A minibinder against the BsuPI domain-containing protein of Bacillaceae

The starting design was a 73-residue minibinder that laid its N-terminal loop and its second helix against a mostly loop-built surface of the target, the intracellular proteinase inhibitor BsuPI domain-containing protein from Bacillaceae. All structures and binding effects described here were computed, and experiments might show something different.

Target sequence: MRIVLSVILFLFSFSFRGEASFGEQFQFSVSPVVGNEKVEFELLIINNEVSPMHFEFPSSQYYEITVTDETGQEVYRYSKGRFFLQALQTIRIDPHQTFRKVENWDYKLNGKRVPAGQYTVTATLLPRKLNDKPLSNQQTIVSKKKFTLP

Starting binder sequence: DLFDMNMNLEPNMSPEELRGYVAQARKKEAKLRRMLEDGTVTDEEERRIARQYIEDIQEAIAILQRRIEEQEQ

Here is the predicted structure of the unmutated complex.
Amino acid sequence: MRIVLSVILFLFSFSFRGEASFGEQFQFSVSPVVGNEKVEFELLIINNEVSPMHFEFPSSQYYEITVTDETGQEVYRYSKGRFFLQALQTIRIDPHQTFRKVENWDYKLNGKRVPAGQYTVTATLLPRKLNDKPLSNQQTIVSKKKFTLP
Amino acid sequence: DLFDMNMNLEPNMSPEELRGYVAQARKKEAKLRRMLEDGTVTDEEERRIARQYIEDIQEAIAILQRRIEEQEQ
Repeated sequence: MRIVLSVILFLFSFSFRGEASFGEQFQFSVSPVVGNEKVEFELLIINNEVSPMHFEFPSSQYYEITVTDETGQEVYRYSKGRFFLQALQTIRIDPHQTFRKVENWDYKLNGKRVPAGQYTVTATLLPRKLNDKPLSNQQTIVSKKKFTLP
Repeated sequence: DLFDMNMNLEPNMSPEELRGYVAQARKKEAKLRRMLEDGTVTDEEERRIARQYIEDIQEAIAILQRRIEEQEQ
């Protein structure tokens, strides 16, 4: 019983270490919406400031999304097989507003559905600047969630 | 091969240069559509990748056209 409680508290602590600092006054999250034939990954950037935020990206790839199985093997990568425009992109998020994107995965790896079970989605936001200041100075903007693949 | 290596845009490209990229992108899109329609690509995974590329190209065209409109206004 004591081990389970300690592991739960420890995991919550590590989860916060992998996300963007709340002192930068935004949140980034991924939320899996699991269906029978696909999962939808809802990605949110929430501006908690009273002024607009501008994220600058080096390309039209604003994020990476990966899914790993319980052994840590990658079974999905959003950028695989995609084309991204290699031009600077700026996203404006007005005060207290949310930037939202939804990406889908049909549960297939190399044309075959992966086994049912527990999976982890990892979303990484890929800006190079926020409000004209570099963001990648030792920070990784990451959100992780577990989900059950039916 | 397609656009990942050959389409790096400078921040100050002119509308004329951007239109050149739109034309190139439309040409690549048309080629992919023909390959899907005429049976050149038969493997289902390759067909899925080609459809994804077409969607990505359409998004890139939209970005380029918006930038052209912004510069000409």

From the binder's loop, F3 rested on target F83 and N8 on target Q86, while L9 lay against L85 and A87 and shared a main-chain hydrogen bond with Q86. On helix 2, Q52 hydrogen-bonded to target R82, and D56 engaged both R82 and F83. Binder Y53 and A60 also met F83. Farther along, I63 and L64 covered target L85, I63 reached the strand residue Q89, and R67 hydrogen-bonded to the backbone of L88. Each variant was compared with its parent, the best design up to that point.

1. The first edit was D to A at position 56. This helix 2 aspartate lay against target R82 and F83, forming a salt bridge with the arginine and a hydrogen bond to the phenylalanine's backbone. Predicted binding was weaker, and the parent was kept. The variant could not be placed reliably on the target, probably because a methyl group can neither pair with a charge nor accept a hydrogen bond.

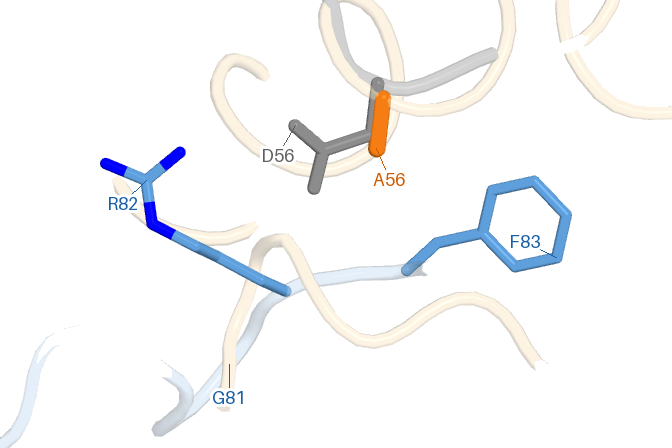
D to A at binder position 56, overlaid on the parent's pose, with the old side chain in gray, the new one in orange, and target G81, R82 and F83 in blue. Only one of the repeated predictions is pictured each time, with dashes for its possible hydrogen bonds; the discussion ignores those that don't recur across predictions.

2. A turn earlier in the helix, Y to W at position 53 enlarged a ring that had rested on target F83. The edit was predicted to be harmless but brought no gain, so it was not kept. The tryptophan hydrogen-bonded to the backbone of target G81, while both it and binder A60 were now out of contact with F83. The gain and the losses may have cancelled.

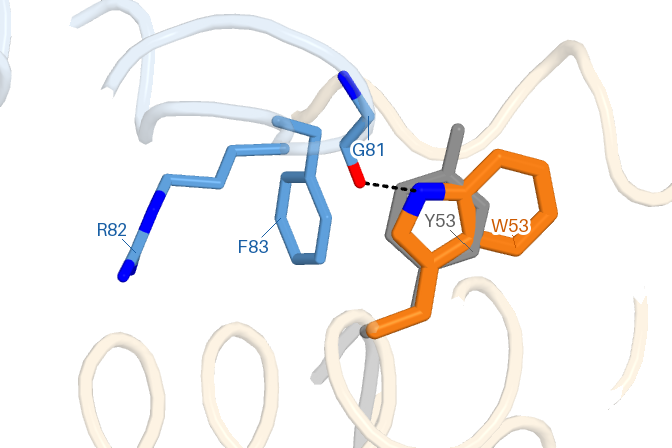
Y to W at binder position 53, with target G81, R82 and F83.

3. The edit I to S at position 63 replaced a helix 2 side chain that lay across target L85 and Q89. This variant underperformed in silico and was dropped. No dependable pose emerged, but a small polar serine would probably leave L85 uncovered where a larger, mostly nonpolar group could shield it from water.

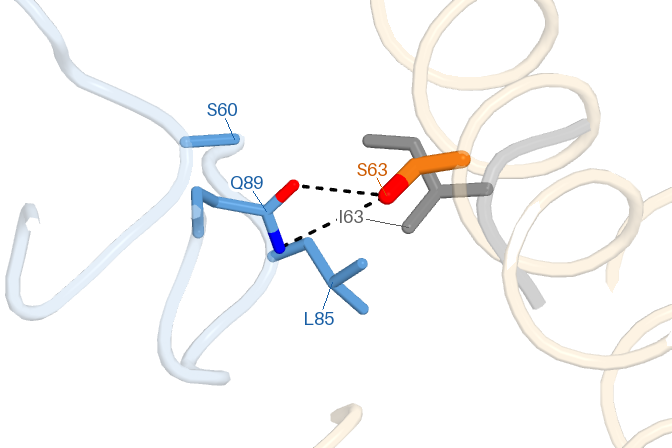
I to S at binder position 63, with target S60, L85 and Q89.

4. In the binder's loop, F to I at position 3 exchanged a ring touching target F83 for a branched aliphatic group. Predicted affinity was essentially unchanged, and the parent stayed. The isoleucine found no lasting partner, and binder Y53 also slipped off F83, which suggested that these particular contacts contributed little in the starting design.

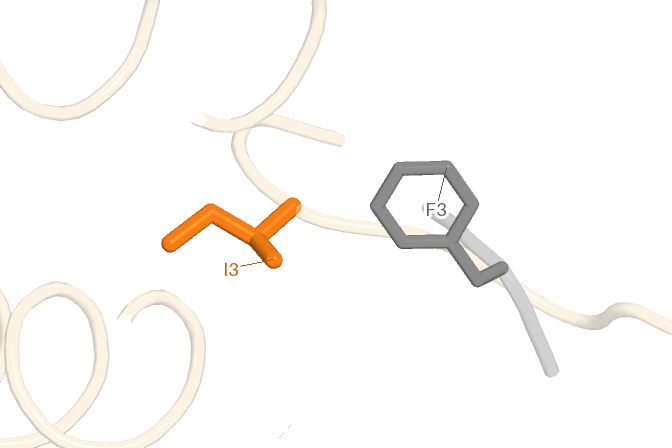
F to I at binder position 3, with the parent overlaid on the variant's pose and no target residue near enough to draw.

5. Next came N to R at position 8, where the loop asparagine had leaned on target Q86. Predicted affinity rose, and this variant became the parent. The arginine only grazed Q86, so direct contacts did not explain the improvement. An effect of the added positive charge on this acidic binder was one possibility.

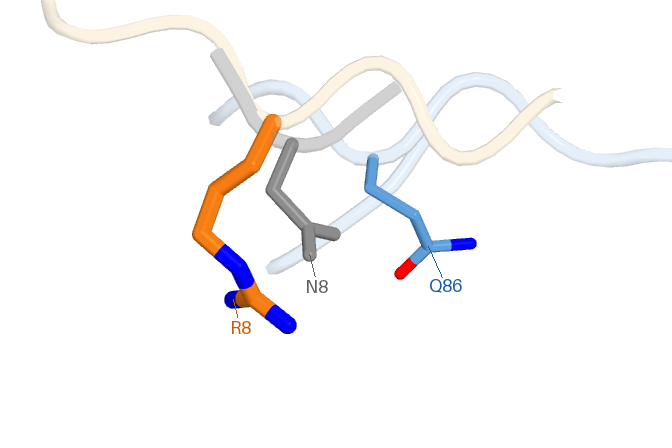
N to R at binder position 8, with target Q86.

6. Near the start of helix 2, E to L at position 45 removed the charge from a residue that sat against target N110 in the new parent. The edit was predicted to be very damaging and was discarded. The complex had no trustworthy geometry to inspect. Leucine may have been a poor neighbour for the polar amide of N110, or the helix may have missed an acidic group near its N-terminus.

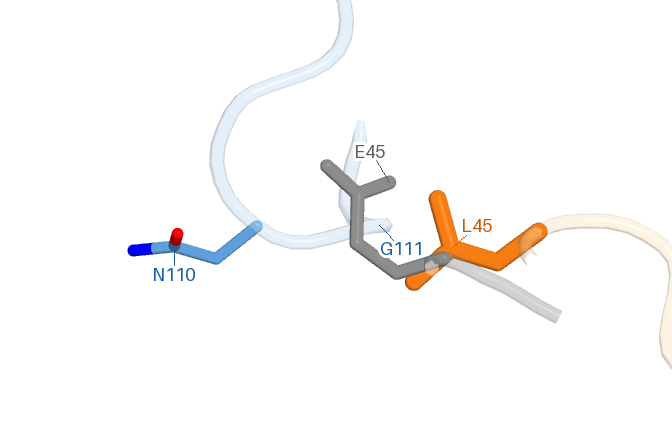
E to L at binder position 45, with target N110 and G111.

7. Back in the loop, M to Q at position 7 altered a residue that only brushed target Q86. Predicted binding was much weaker, and the methionine stayed. The variant had no well-defined position on the target, and so light a contact hardly accounted for that. Glutamine is similar in length but polar, so the loop may have needed a hydrophobic group here to settle into place.

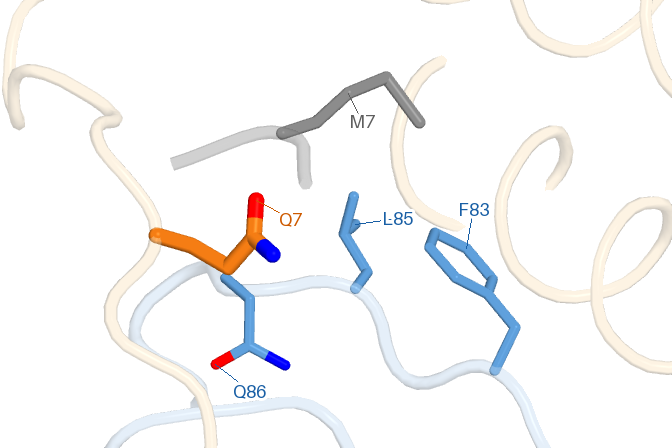
M to Q at binder position 7, overlaid on the parent's pose, with target F83, L85 and Q86.

8. Three edits came together: M to F at position 5, M to E at position 13, and Y to W at position 53. In the parent, M5 touched target F83, M13 had no persistent target contact, and Y53 lay against G81 and R82. The variant outperformed the parent in silico by a wide margin, and all three edits were carried forward. F5 kept the contact with F83, E13 stayed clear of the target, and W53 hydrogen-bonded to the G81 backbone while pressing on R82 and F83. Binder R8, I49 and I57 gained packing against target Q86, G81 and F83, respectively, although L9 left L85. A snugger aromatic enclosure for F83 was a plausible cause, but no single edit could be credited, and the tryptophan alone had made no difference in the starting design.

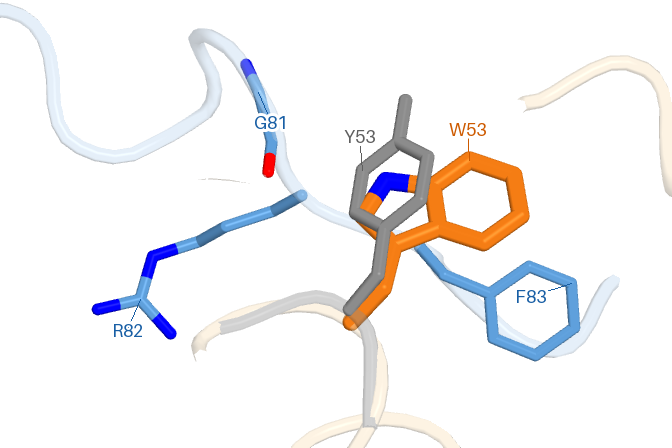
Y to W at binder position 53, with target G81, R82 and F83.

9. Another variant combined F to M at position 5, R to P at position 8, and W to M at position 53. F5 had contacted target F83, R8 had contacted Q86, and W53 had spanned G81 to F83. Predicted affinity fell sharply, and the parent was retained. M5 still reached F83, but P8 and M53 made only glancing contacts. Binder M7 lost both target L85 and its main-chain hydrogen bond with Q86, and I49 lost G81. Methionine lacks the indole NH that can bond to a backbone carbonyl, and proline may have bent the loop out of register, though the effects could not be separated.

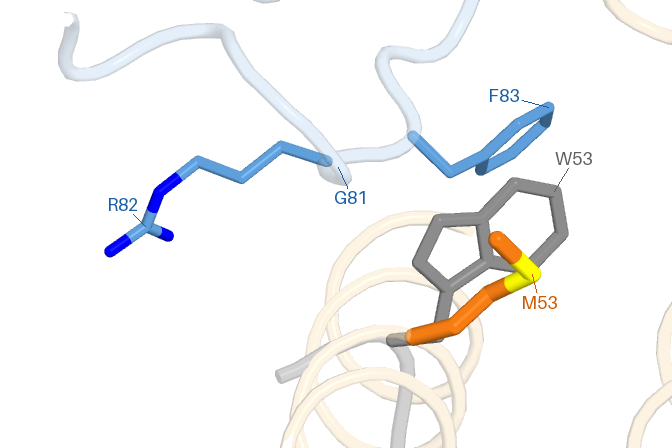
W to M at binder position 53, with target G81, R82 and F83.

10. The edit E to A at position 55 shortened a helix 2 residue with no regular partner on the target. It was predicted to be strongly harmful and was not adopted. The alanine had no such partner either, leaving the loss unexplained by contacts. The glutamate might have acted through longer-range electrostatics or through interactions within the binder.

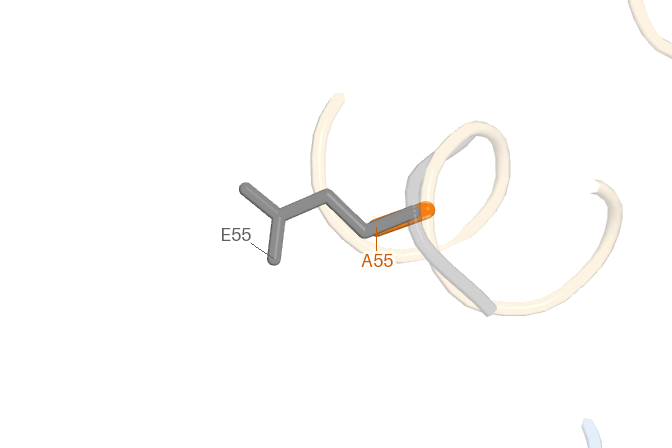
E to A at binder position 55, with no target residue near enough to draw.

11. The middle of helix 2 received W to H at position 53, D to M at position 56, and I to L at position 57. All three original residues touched target F83. W53 and D56 also bonded to the target backbone, and D56 paired with R82. Predicted binding was far weaker, so the parent stood. No reliable pose was found. Losing the aspartate was a likely contributor, given the earlier alanine result, but the smaller ring at 53 and the altered branching at 57 could have added to it.

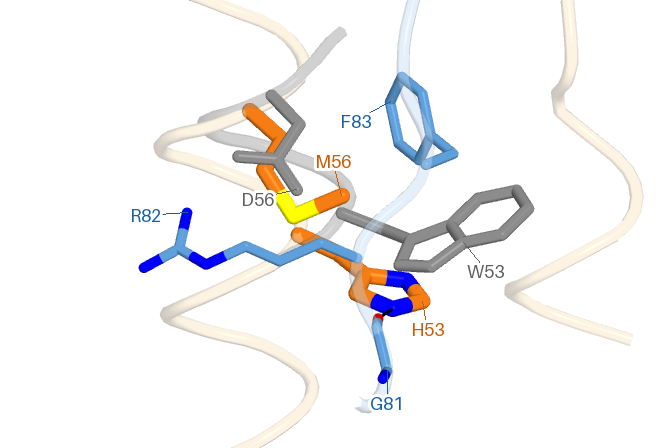
D to M at binder position 56 and W to H at position 53, with target G81, R82 and F83.

12. In helix 1, M to A at position 35 trimmed a side chain that made no sustained contact with the target. The edit was predicted to be advantageous, and the variant became the parent. The alanine did not engage the target either, so any benefit was presumably indirect. Alanine favors helices, and its small size might have changed how the binder's helices fitted together.

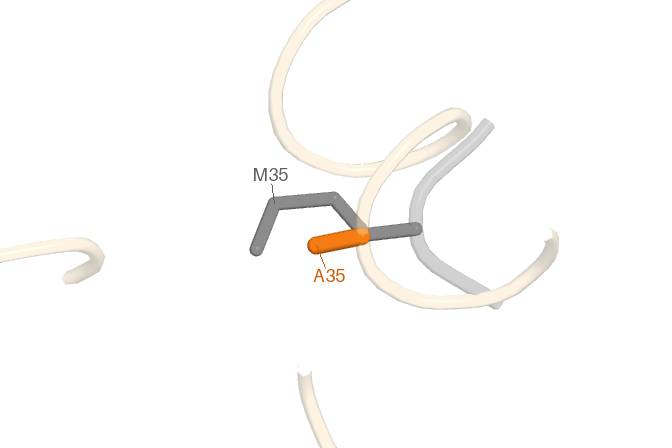
M to A at binder position 35, with no target residue near enough to draw.

13. This variant carried L to V at position 9, I to K at position 49, and I to Y at position 63. L9 had bonded main chain to main chain with target Q86 and touched A87, I49 had rested on G81, and I63 on L85 and Q89. Together the edits were predicted to be tolerated, with no advantage, and none was kept. V9 preserved the backbone bond but lost A87, and K49 still met G81. Y63 held the isoleucine's contacts, adding A87 and a hydrogen bond to the L88 backbone. Elsewhere, binder E45 met target N110 and bonded to the G111 backbone, and R48 formed a salt bridge with target D106, while binder L64 and R67 let go of L85 and L88. The interface seemed to have traded contacts of similar worth.

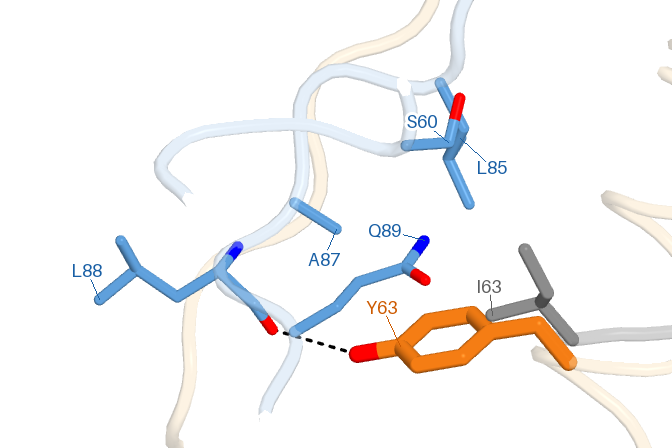
I to Y at binder position 63, with target S60, L85, A87, L88 and Q89.

14. The edit M to L at position 7 changed a residue that by now lay on target L85 and shared a main-chain hydrogen bond with Q86. Predicted affinity held level, and the parent remained. Leucine kept both interactions and also reached target F83. Set beside the glutamine result, this suggested that hydrophobic character mattered more than methionine itself.

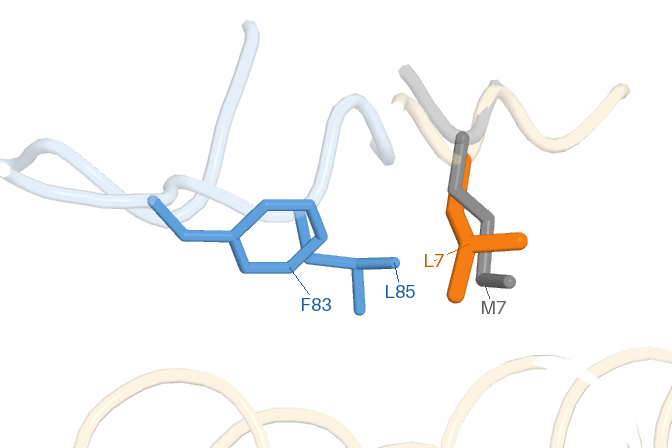
M to L at binder position 7, with target F83 and L85.

15. With M to I at position 7, a beta-branched side chain replaced the same methionine beside target L85 and Q86. The variant performed about as well as the parent in silico and did not displace it. Isoleucine touched F83 and L85 and maintained the backbone bond, so the site appeared to accept nonpolar groups of different shapes.

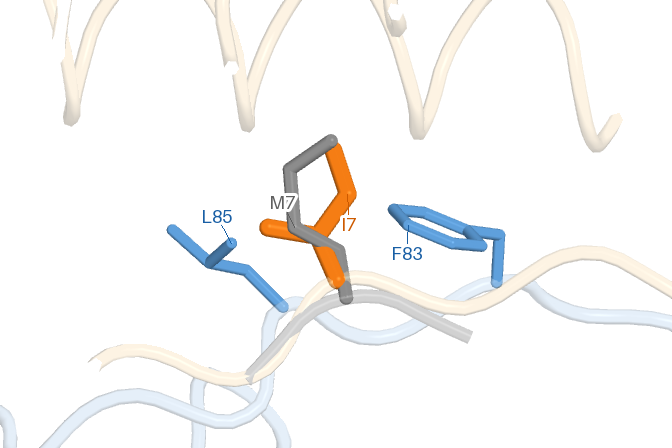
M to I at binder position 7, with target F83 and L85.

16. One residue earlier, N to A at position 6 removed the amide of an asparagine that only skimmed target F83 and Q86. Predicted affinity fell steeply, and the edit was rejected. The variant's placement was uncertain, and the faint original contacts offered little explanation. Asparagine often stabilizes turns through local hydrogen bonds or unusual backbone angles, so it may have shaped the loop for pairing with Q86.

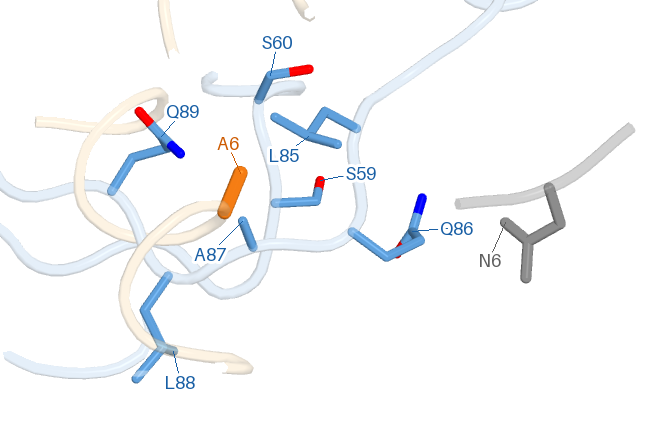
N to A at binder position 6, overlaid on the parent's pose, with target S59, S60 and L85 through Q89.

17. The edit D to W at position 56 put a large aromatic group in place of the carboxylate that held target R82 and the F83 backbone. This variant underperformed badly in silico, and the aspartate was retained. The tryptophan spread over G81, R82 and F83 but made neither the salt bridge nor the hydrogen bond. Binder A60 gained contact with F83, whereas I49 came off G81, and Q52 and W53 came off R82. As with alanine, the missing polar interactions were the likely problem, perhaps compounded here by crowding.

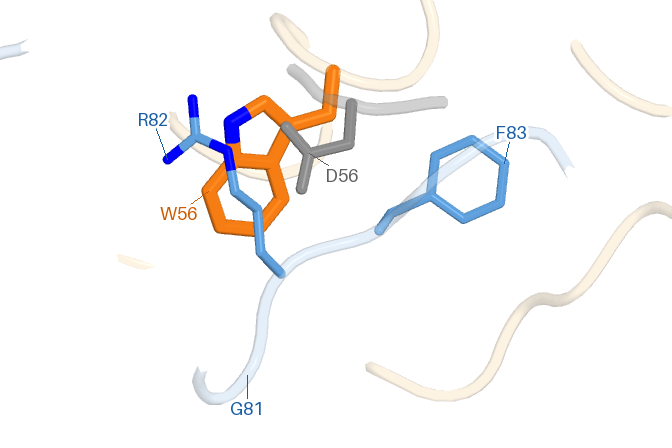
D to W at binder position 56, with target G81, R82 and F83.

18. Toward the C-terminus of helix 2, R to I at position 67 replaced the arginine that hydrogen-bonded to the backbone of target L88. Predicted binding was about the same, and the parent was kept. The isoleucine made no consistent target contact. The lost bond was probably worth little, as is common at an interface edge where water competes.

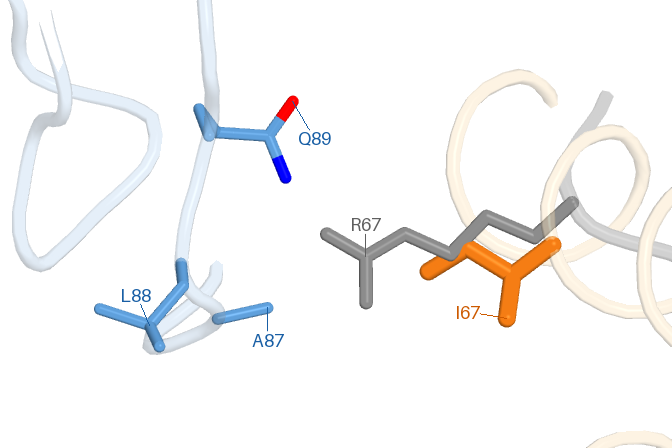
R to I at binder position 67, with target A87, L88 and Q89.

The best design was variant 12, with a confidently modelled interface and much stronger predicted binding than the start. It carried M to F at position 5, N to R at position 8, M to E at position 13, M to A at position 35, and Y to W at position 53.

Final binder sequence: DLFDFNMRLEPNESPEELRGYVAQARKKEAKLRRALEDGTVTDEEERRIARQWIEDIQEAIAILQRRIEEQEQ

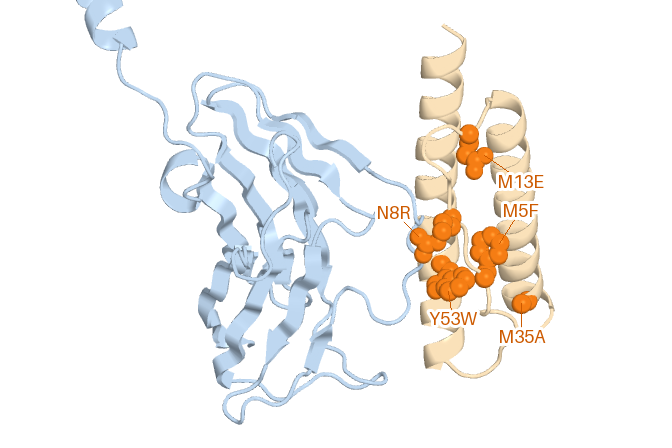
The whole final complex, with the target in pale blue, the binder in pale orange, and side chains that differ from the start as orange spheres.

Overall, the predictions favored a binder that covered the target's F83 and L85 with nonpolar side chains while hydrogen-bonding to the backbone around them. The clearest preference was for aspartate at binder position 56, paired with target R82 and the F83 main chain, where neither alanine nor tryptophan could substitute. The best design surrounded F83 with F5, W53 and I57, and W53 also bonded to target G81, although the two aromatic edits showed a benefit only as part of a combination. Target L85 was covered by binder M7, A60, I63 and L64. Position 7 accepted methionine, leucine or isoleucine, and position 63 appeared to want a bulky, largely hydrophobic group. The main chain at binder positions 7 and 9 paired with target Q86, with arginine preferred over asparagine between them.

The predictions argued against glutamine at binder position 7, serine at 63 and, less certainly because they came with other edits, proline at 8 and methionine or histidine at 53. Positions 3 and 67 each tolerated isoleucine. The predictions also favored keeping N6, E45 and E55 and placing alanine at 35, so a binder residue with little or no target contact could not be assumed free to change.